# A minibinder on the ribonuclease P protein, residue by residue

The target is the protein component of ribonuclease P from a Pseudomonadota bacterium, possibly a single domain of it.

Target sequence: MGAADVAATLKAGKPVRTPAGLVLYRRPNEVGYARLGLIIPKRLVRTAVARNRIRRLAREAFRLEQLRLGGVDCVVRMTRPLGDGELRLADFQALMRRAADA

Starting binder, a 94-residue minibinder: HSEEEEREERQSERYKELERKVKKNKKPYYEFVREMLGLGESEQEKVEEIAEILIEIFLDEMVDEEEERGEEIELTEDELFEEFKKRVKKWLSQ

Co-folded model of the target and the binder:
């Protein structure tokens, strides 16, 4: 997804939130299949290694849930620091499933 | 201790410096985002949420560009806001 698509998704989407501190914005698209954008702020995740791990988890969850999401652009955003914990694949899947059911 | 840790710390401090310049007067940022998105007064919370996200993306980009150039990009508060507007307009016009 390009920057214009991300901005449009933020404007149009009603956010879906989970306790894991993840937010998902959605916007119907014209391509007919789900697309993913990620906002993983440096302020919350300081190392490139950690950011790349989170991206891999988000992309894997997206691959698993893509058909359930349908023809939407999705932007997933972290909103809280990790603290002592780690984000897991299940955290992203839970977010995407909640968004698909909304 | 490591060069990677020092780089990350330097980038974090630089982000905070730029963020402080934005925080001194966020009102123009919110007003600009409201205008660009065509949102009304009843949608102020949405305007603020989106503006904060766009600011966050913008500051991350500025820090990345400074690291790539190997030097800080010196901007006044007004110039920083003008750069924000320029990038947001470009993003939304694509």
């Amino acid at each position: 997804m390009g920057a214009a698509d991300v901005a449009a998704t933020l404007k149009a989407g009603k956010p879906v939130r989970t306790p894991a501190g993840l937010v998902l914005y959605r916007r119907p698209n014209e391509v007919g299949y789900a697309r993913l954008g990620l906002i993983i702020p440096k302020r919350l995740v300081r190392t490139a290694v950690a950011r790349n791990r989170i991206r891999r988890l988000a992309r894997e969850a997206f691959r698993l849930e893509q058909l359930r999401l349908g023809g939407v652009d999705c932007v997933v955003r972290m909103t809280r620091p990790l603290g002592d914990g780690e984000l897991r694949l299940a955290d992203f899947q839970a977010l995407m499933r909640r968004a698909a059911d909304a | 201790h490591s060069e990677e840790e020092e780089r990350e710390e330097r980038q974090s401090e630089r982000y905070k410096e730029l963020e402080r310049k934005v925080k001194k007067n966020k009102k123009p940022y919110y007003e600009f985002v409201r205008e660009m998105l065509g949102l009304g007064e009843s949608e102020q919370e949405k305007v603020e949420e989106i503006a904060e996200i766009l600011i966050e993306i913008f500051l991350d980009e500025m820090v990345d560009e400074e690291e790539e150039r190997g030097e800080e990009i010196e901007l006044t508060e007004d110039e920083l806001f003008e750069e924000f507007k320029k990038r947001v307009k470009k993003w939304l016009s694509q």

The structures and binding outcomes described here were all estimated by computation from predicted interfaces, and none has been measured.

## Helix 2 and the arginines it faces

The first step joins two binder mutations, S12->V/E49->N. S12, on helix 1, makes only slight contact with the target's R46. E49, on helix 2, does more: it forms a salt bridge with R17, hydrogen-bonds to Y25 and lies against that tyrosine's ring.

For the S12->V/E49->N variant, the predicted strength of binding shrinks, so the starting design remains the incumbent. V12 now rests against R46, but N49 holds no lasting contact with the target, and the binder's I53 loses Y25 as well. Asparagine carries no charge to pair with R17, which may be the main cost, though the two mutations were not separated.

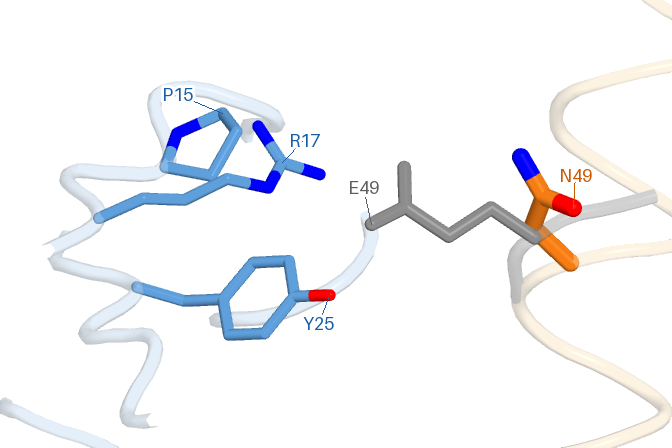
Close-up of E49->N, with the old side chain in gray, the new one in orange and the target's P15, R17 and Y25 in blue. Dashes in these pictures mark polar contacts in a single prediction; some don't hold up in repeat predictions, and the text doesn't count them.

The next step changes one residue, E56->L, further along helix 2. E56 sits against the target's P41 and forms salt bridges with R43 and R77.

Predicted binding verdict, E56->L in the binder: steady, about level with the incumbent, which stays. L56 still lies against P41 and R43. Elsewhere, the binder's E19 picks up a salt bridge with R43, which may make up for some of the charge lost at position 56.

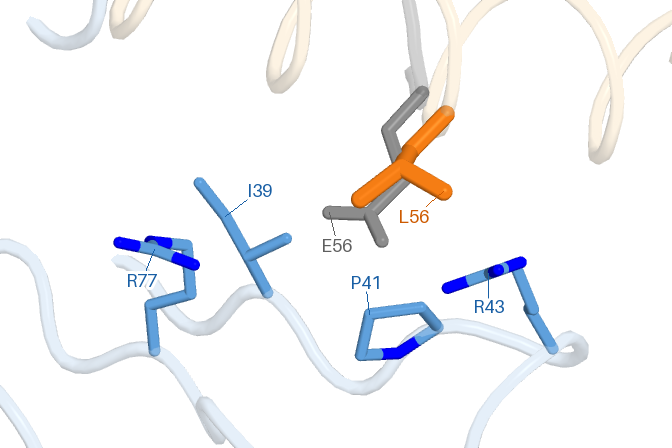
Close-up of E56->L beside the target's I39, P41, R43 and R77.

The same mutation returns with a partner in L37->P/E56->L. L37, on helix 1, lies against the target's K11 and hydrogen-bonds to it through its own backbone. E56 has the contacts just described.

If L37->P/E56->L is made, the binder is predicted to bind the target worse, and the incumbent stays. The model no longer places this interface reliably, so new contacts can't be read from it. Since E56->L alone was about neutral, suspicion falls on L37->P. Proline tends to disrupt helices, and here it replaces a residue whose backbone was in use.

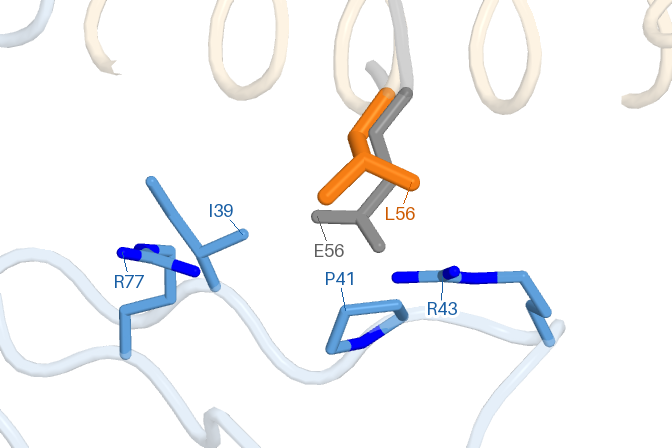
Close-up of E56->L in the double variant, with the target's I39, P41, R43 and R77.

## The start of helix 1 and the K42 contact

Attention moves to the first turns of helix 1 with E8->D, which trades one acid for a shorter one. E8 touches the target's T47.

The E8->D mutation is predicted to boost affinity for the target, and the variant becomes the new incumbent. D8 still touches T47. Around it, S12 settles against R46 and the binder's V63 against K42, while I53 gives up Y25. The shorter acid may simply fit this spot better, with the charge unchanged.

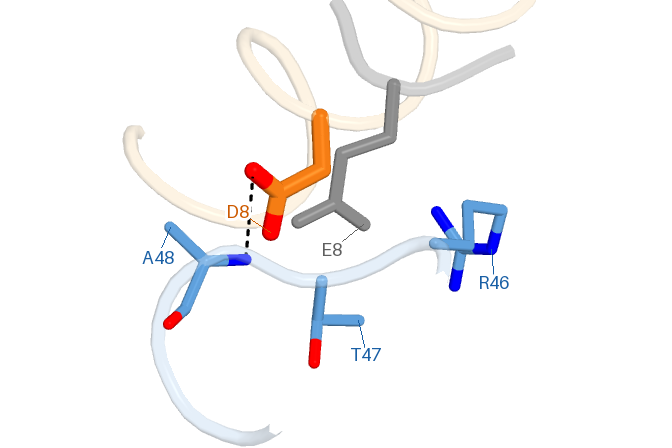
Close-up of E8->D near the target's R46, T47 and A48.

Next comes S12->W/D60->W, which puts a large aromatic side chain on each of two helices. In the incumbent, S12 rests against R46, and D60, on helix 2, touches K42 and hydrogen-bonds to its backbone.

In the computational screen, S12->W/D60->W was predicted to weaken binding by a wide margin, and the incumbent stands. The predicted interface is too uncertain to yield contacts. Two bulky side chains arriving where small ones sat is a plausible cause, but the pair can't be divided into separate effects.

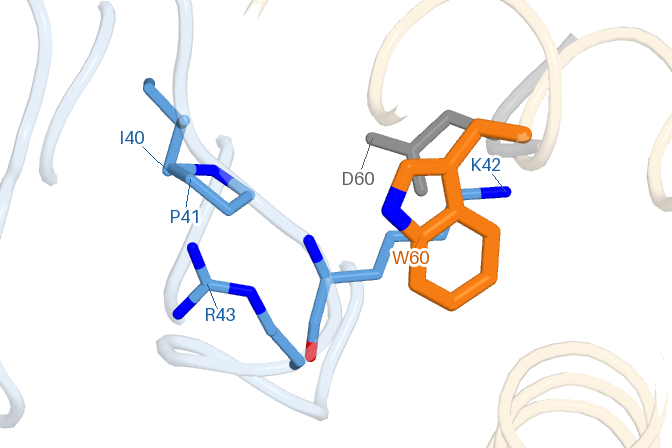
Close-up of D60->W with the target's I40, P41, K42 and R43.

Position 60 changes again in D60->R/D64->A. D60 has the K42 contacts given above, and D64, one turn further along helix 2, forms a salt bridge with the same lysine.

For the D60->R/D64->A variant, the predicted strength of binding shrinks drastically, and the incumbent is kept. Again the model gives no trustworthy placement. The likely reason is charge: two acids near a lysine are gone, and one has become an arginine, which should repel it.

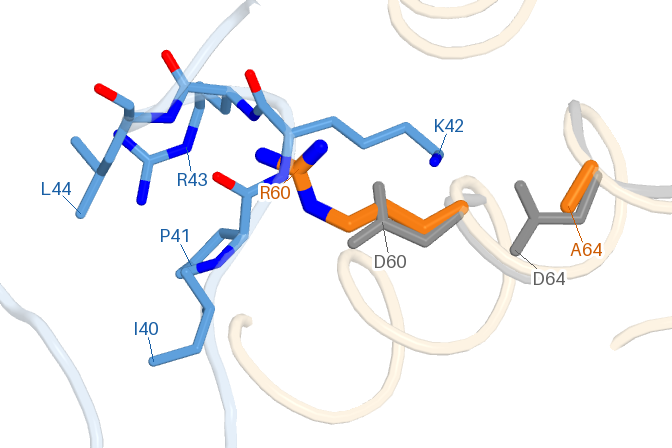
Close-up of D60->R/D64->A laid onto the earlier design's pose, with the target's I40, P41, K42, R43 and L44.

## The K11 contact and the binder's C-terminal end

K46->L tests the opening stretch of helix 2. In the incumbent, K46 lies along the target's K11; in the starting design it also hydrogen-bonded to that residue's backbone.

Predicted binding verdict, K46->L in the binder: worsened, and the incumbent remains. L46 makes only glancing contact with L10 and K11. Leucine is shorter than lysine and has no polar end, so it probably can't reach or hydrogen-bond in the same way.

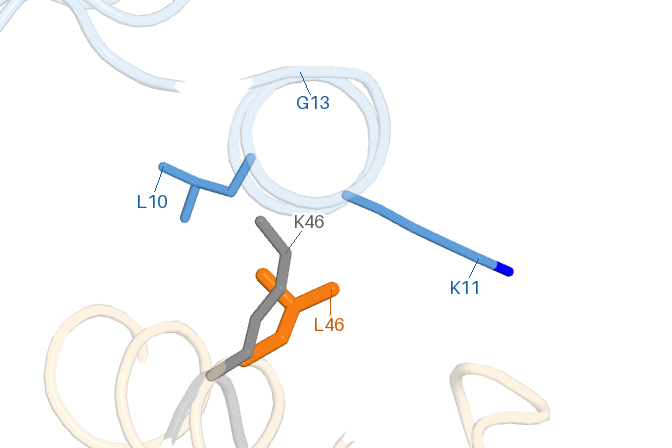
Close-up of K46->L beside the target's L10, K11 and G13.

At the other end of the chain, W91->H/Q94->H brings in two histidines. W91, on helix 3, covers the target's A3, while Q94, in the tail, grazes A4.

If W91->H/Q94->H is made, the binder is predicted to bind the target about equally well, and the incumbent stays. H91 still covers A3, which may be why little changes, as histidine is also a flat ring. H94 finds no lasting partner. Two contacts elsewhere also vanish, S12 with R46 and E49 with R17, and the contacts don't explain why that costs so little.

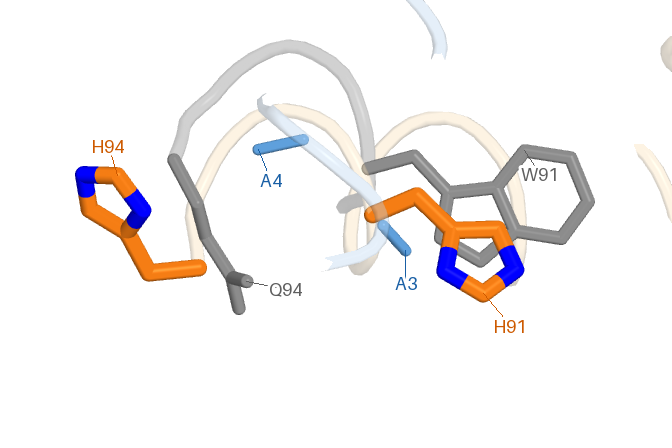
Close-up of W91->H/Q94->H with the target's A3 and A4.

## From T47 across to P41 and R43

D8->H returns to the residue that changed when the incumbent was set. D8 touches T47 on the target.

The D8->H mutation is predicted to compromise affinity for the target, and the incumbent keeps its aspartate. H8 touches both R46 and T47, yet S12 loses R46 and V63 loses K42. Histidine is larger and lacks aspartate's dependable negative charge, a likely drawback next to an arginine.

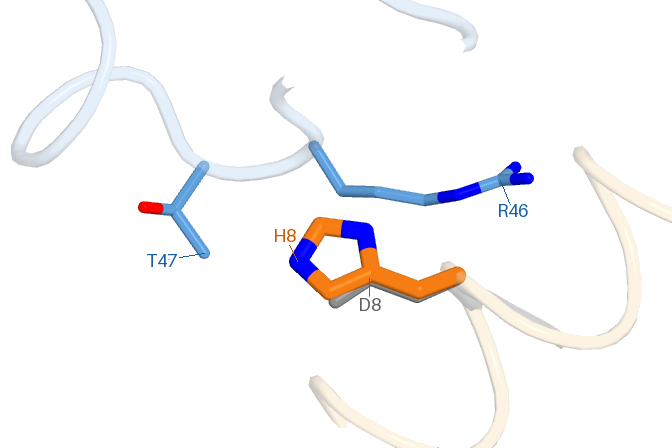
Close-up of D8->H near the target's R46 and T47, with the old binder laid onto the new pose.

A triple change follows, Y15->Q/I50->V/E56->D. Y15, on helix 1, lies against R43. I50, on helix 2, rests on L10 and K11. E56 touches P41 and, in the incumbent, keeps its salt bridge with R43.

In the computational screen, Y15->Q/I50->V/E56->D was predicted to strengthen binding by a large margin, and it becomes the new incumbent. Q15 still touches R43, V50 keeps L10 only, and D56 retains both of its partners. The gains lie around them: E49 forms a salt bridge with R77, I53 reaches I39, and D60 touches P41. Smaller side chains at 50 and 56 may let the neighbours settle, but nothing here shows which mutation matters most.

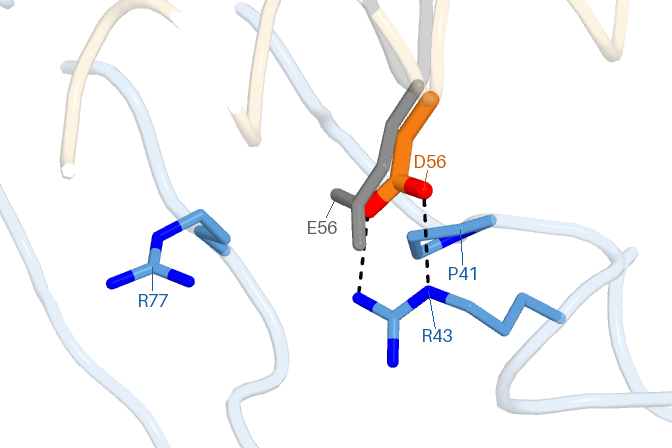
Close-up of E56->D with the target's P41, R43 and R77.

D8->E now puts the original glutamate back into this improved background. D8 touches T47 and hydrogen-bonds to the backbone of A48.

For the D8->E variant, the predicted strength of binding shrinks severely, and the incumbent stays. E8 makes the same listed contacts as D8, so they don't explain the drop. Charge is unchanged too, which leaves the extra length of glutamate as the likeliest problem.

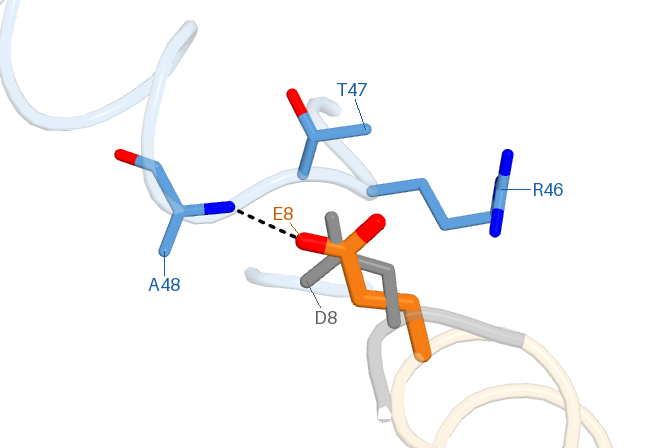
Close-up of D8->E beside the target's R46, T47 and A48.

The next pair is E19->K/D56->E. E19, on helix 1, lies against R43 and forms a salt bridge with it. D56 touches P41 and also pairs with R43.

Predicted binding verdict, E19->K/D56->E in the binder: much worsened, with the incumbent unchanged. K19 sets a positive charge close to R43, and this repulsion is a reasonable suspect. E56 keeps the salt bridge but loses P41. The contacts of E49 with R77, I53 with I39 and D60 with P41 disappear too. The two mutations can't be told apart.

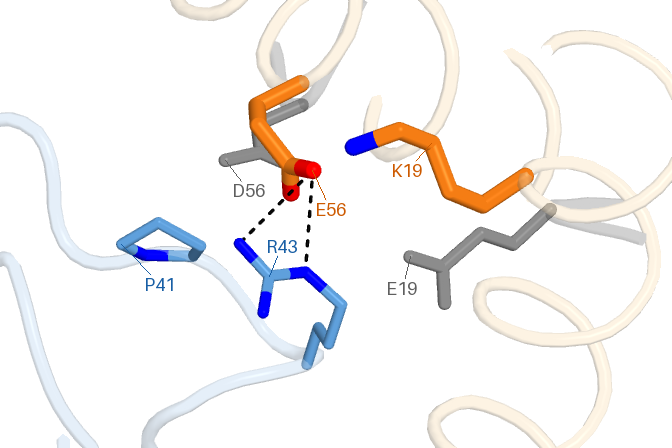
Close-up of D56->E/E19->K with the target's P41 and R43.

## K46 again, and the turn between helices 1 and 2

K46->Q offers a polar but uncharged substitute. K46 now hydrogen-bonds to the backbones of L10 and G13 and lies along K11.

If K46->Q is made, the binder is predicted to bind the target far worse, and the incumbent stays. The model loses confidence in the interface, so no new contacts can be given. Glutamine can hydrogen-bond, but it is shorter than lysine, so reach is the probable shortfall.

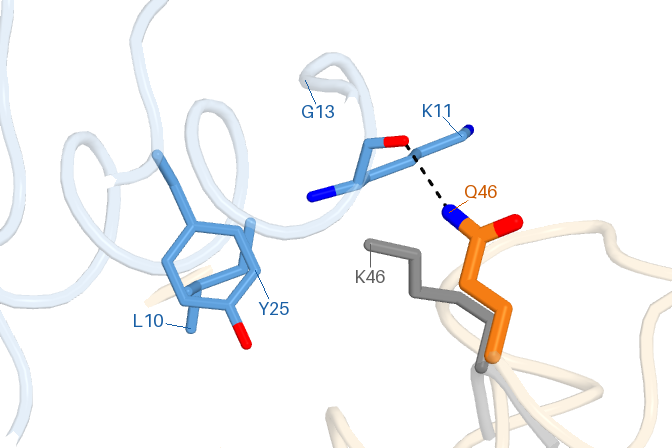
Close-up of K46->Q with the target's L10, K11, G13 and Y25.

S42->E alters the loop joining helices 1 and 2. S42 has no lasting contact with the target.

The S42->E mutation is predicted to compromise affinity for the target, and the incumbent is retained. E42 touches nothing on the target either, so the contacts offer no explanation.

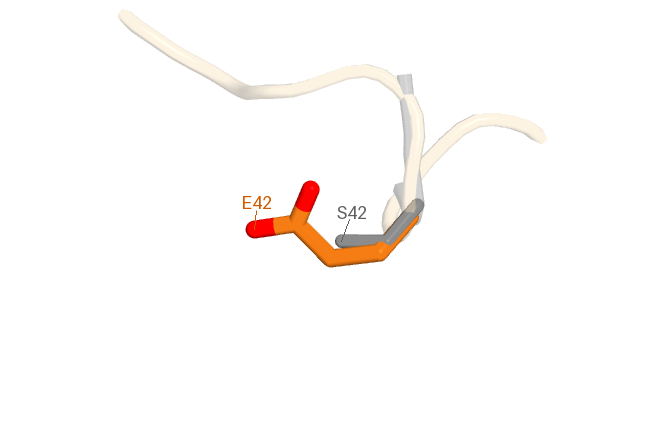
Close-up of S42->E, with no target residue near enough to be drawn.

Three positions then change at once in Q15->D/K46->I/I57->V. Q15 lies against R43, K46 has the contacts given above, and I57, on helix 2, rests on the target's I39.

In the computational screen, Q15->D/K46->I/I57->V was predicted to weaken binding greatly, leaving the incumbent in place. D15 touches both K42 and R43, and I53 regains Y25. Against that, I46 only brushes L10, V57 only brushes I39, and V63 loses K42. The loss of lysine's reach and hydrogen bonds fits the other results at position 46, though the shares of the three are unknown.

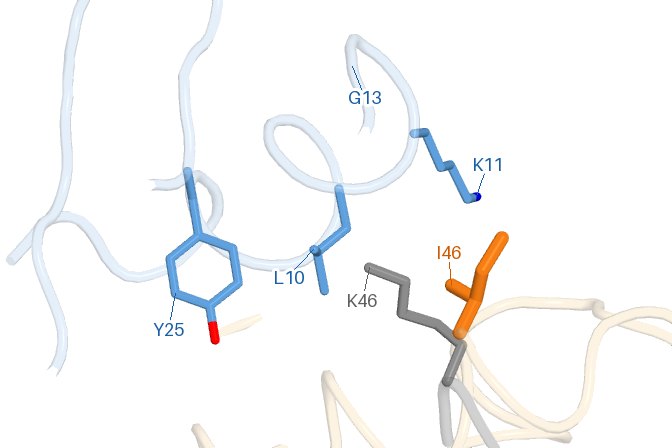
Close-up of K46->I beside the target's L10, K11, G13 and Y25.

## R46 and K42 at the rim

S12->A removes a single hydroxyl group on helix 1. S12 rests against R46.

For the S12->A variant, the predicted strength of binding persists, and the incumbent stays. A12 has only a faint contact with R46. Both side chains are small, and the serine's contact seems to contribute little.

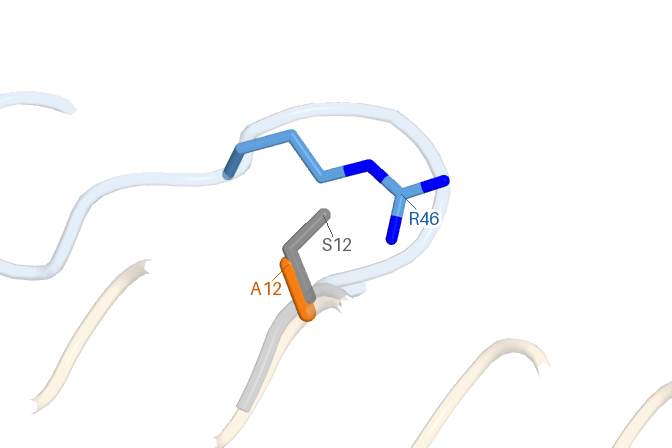
Close-up of S12->A near the target's R46.

P28->S/V63->I pairs a helix 1 residue that touches nothing on the target with V63, on helix 2, which lies against K42.

Predicted binding verdict, P28->S/V63->I in the binder: improved, making this the new incumbent. S28 remains without a contact, I63 still covers K42, and Q94 now rests on A4. Isoleucine offers slightly more greasy surface to the lysine's chain, a possible reason, but P28->S may contribute in ways the contacts don't show.

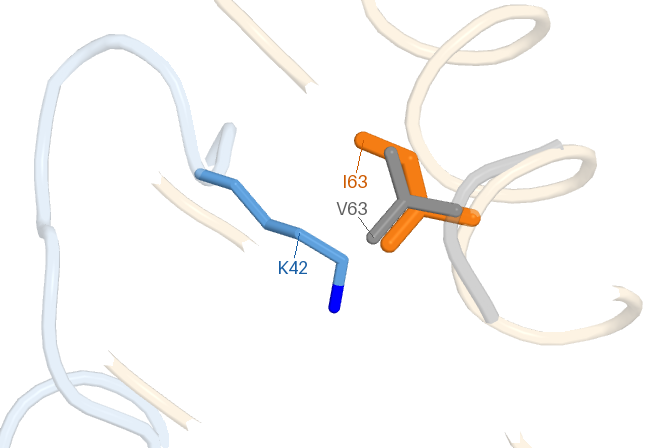
Close-up of V63->I with the target's K42.

No later design displaces this one, so it is the overall best. It combines E8->D, Y15->Q/I50->V/E56->D and P28->S/V63->I, and is predicted to bind far better than the start.

Final binder: HSEEEERDERQSERQKELERKVKKNKKSYYEFVREMLGLGESEQEKVEEVAEILIDIFLDEMIDEEEERGEEIELTEDELFEEFKKRVKKWLSQ

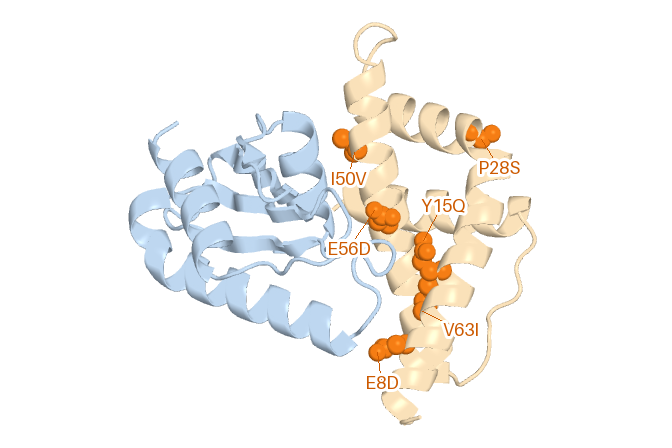
The whole final complex, with the target in pale blue, the binder in pale orange and the side chains that differ from the start as orange spheres.

## What this target wants from a binder

The target shows a basic face, and the predictions favor meeting it with acids of the right length. At position 8, next to T47 and A48, aspartate is favored over both glutamate and histidine. On helix 2, E49 answers R17 and R77, while D60 and D64 answer K42. Replacing any of these went with weaker predicted binding, though always alongside another mutation. Position 56 is less strict: leucine was about neutral in the starting design, and aspartate arrived as part of a favorable triple.

K46 is the clearest single requirement. Leucine and glutamine are each predicted to do worse alone, and isoleucine did so in company, so a long, charged side chain that can reach the backbone near L10 is favored.

Between these polar contacts, V50, I53 and I57 give the greasy cover for L10, Y25 and I39, and I63 does the same for K42. W91 covers A3, where histidine also seems tolerated. Position 12 accepts serine or alanine.

The predictions advise against proline at 37, and probably against added positive charge facing K42 or R43 and tryptophan at 12 or 60. They also disfavor glutamate at 42, a reminder that a residue without contacts can still matter.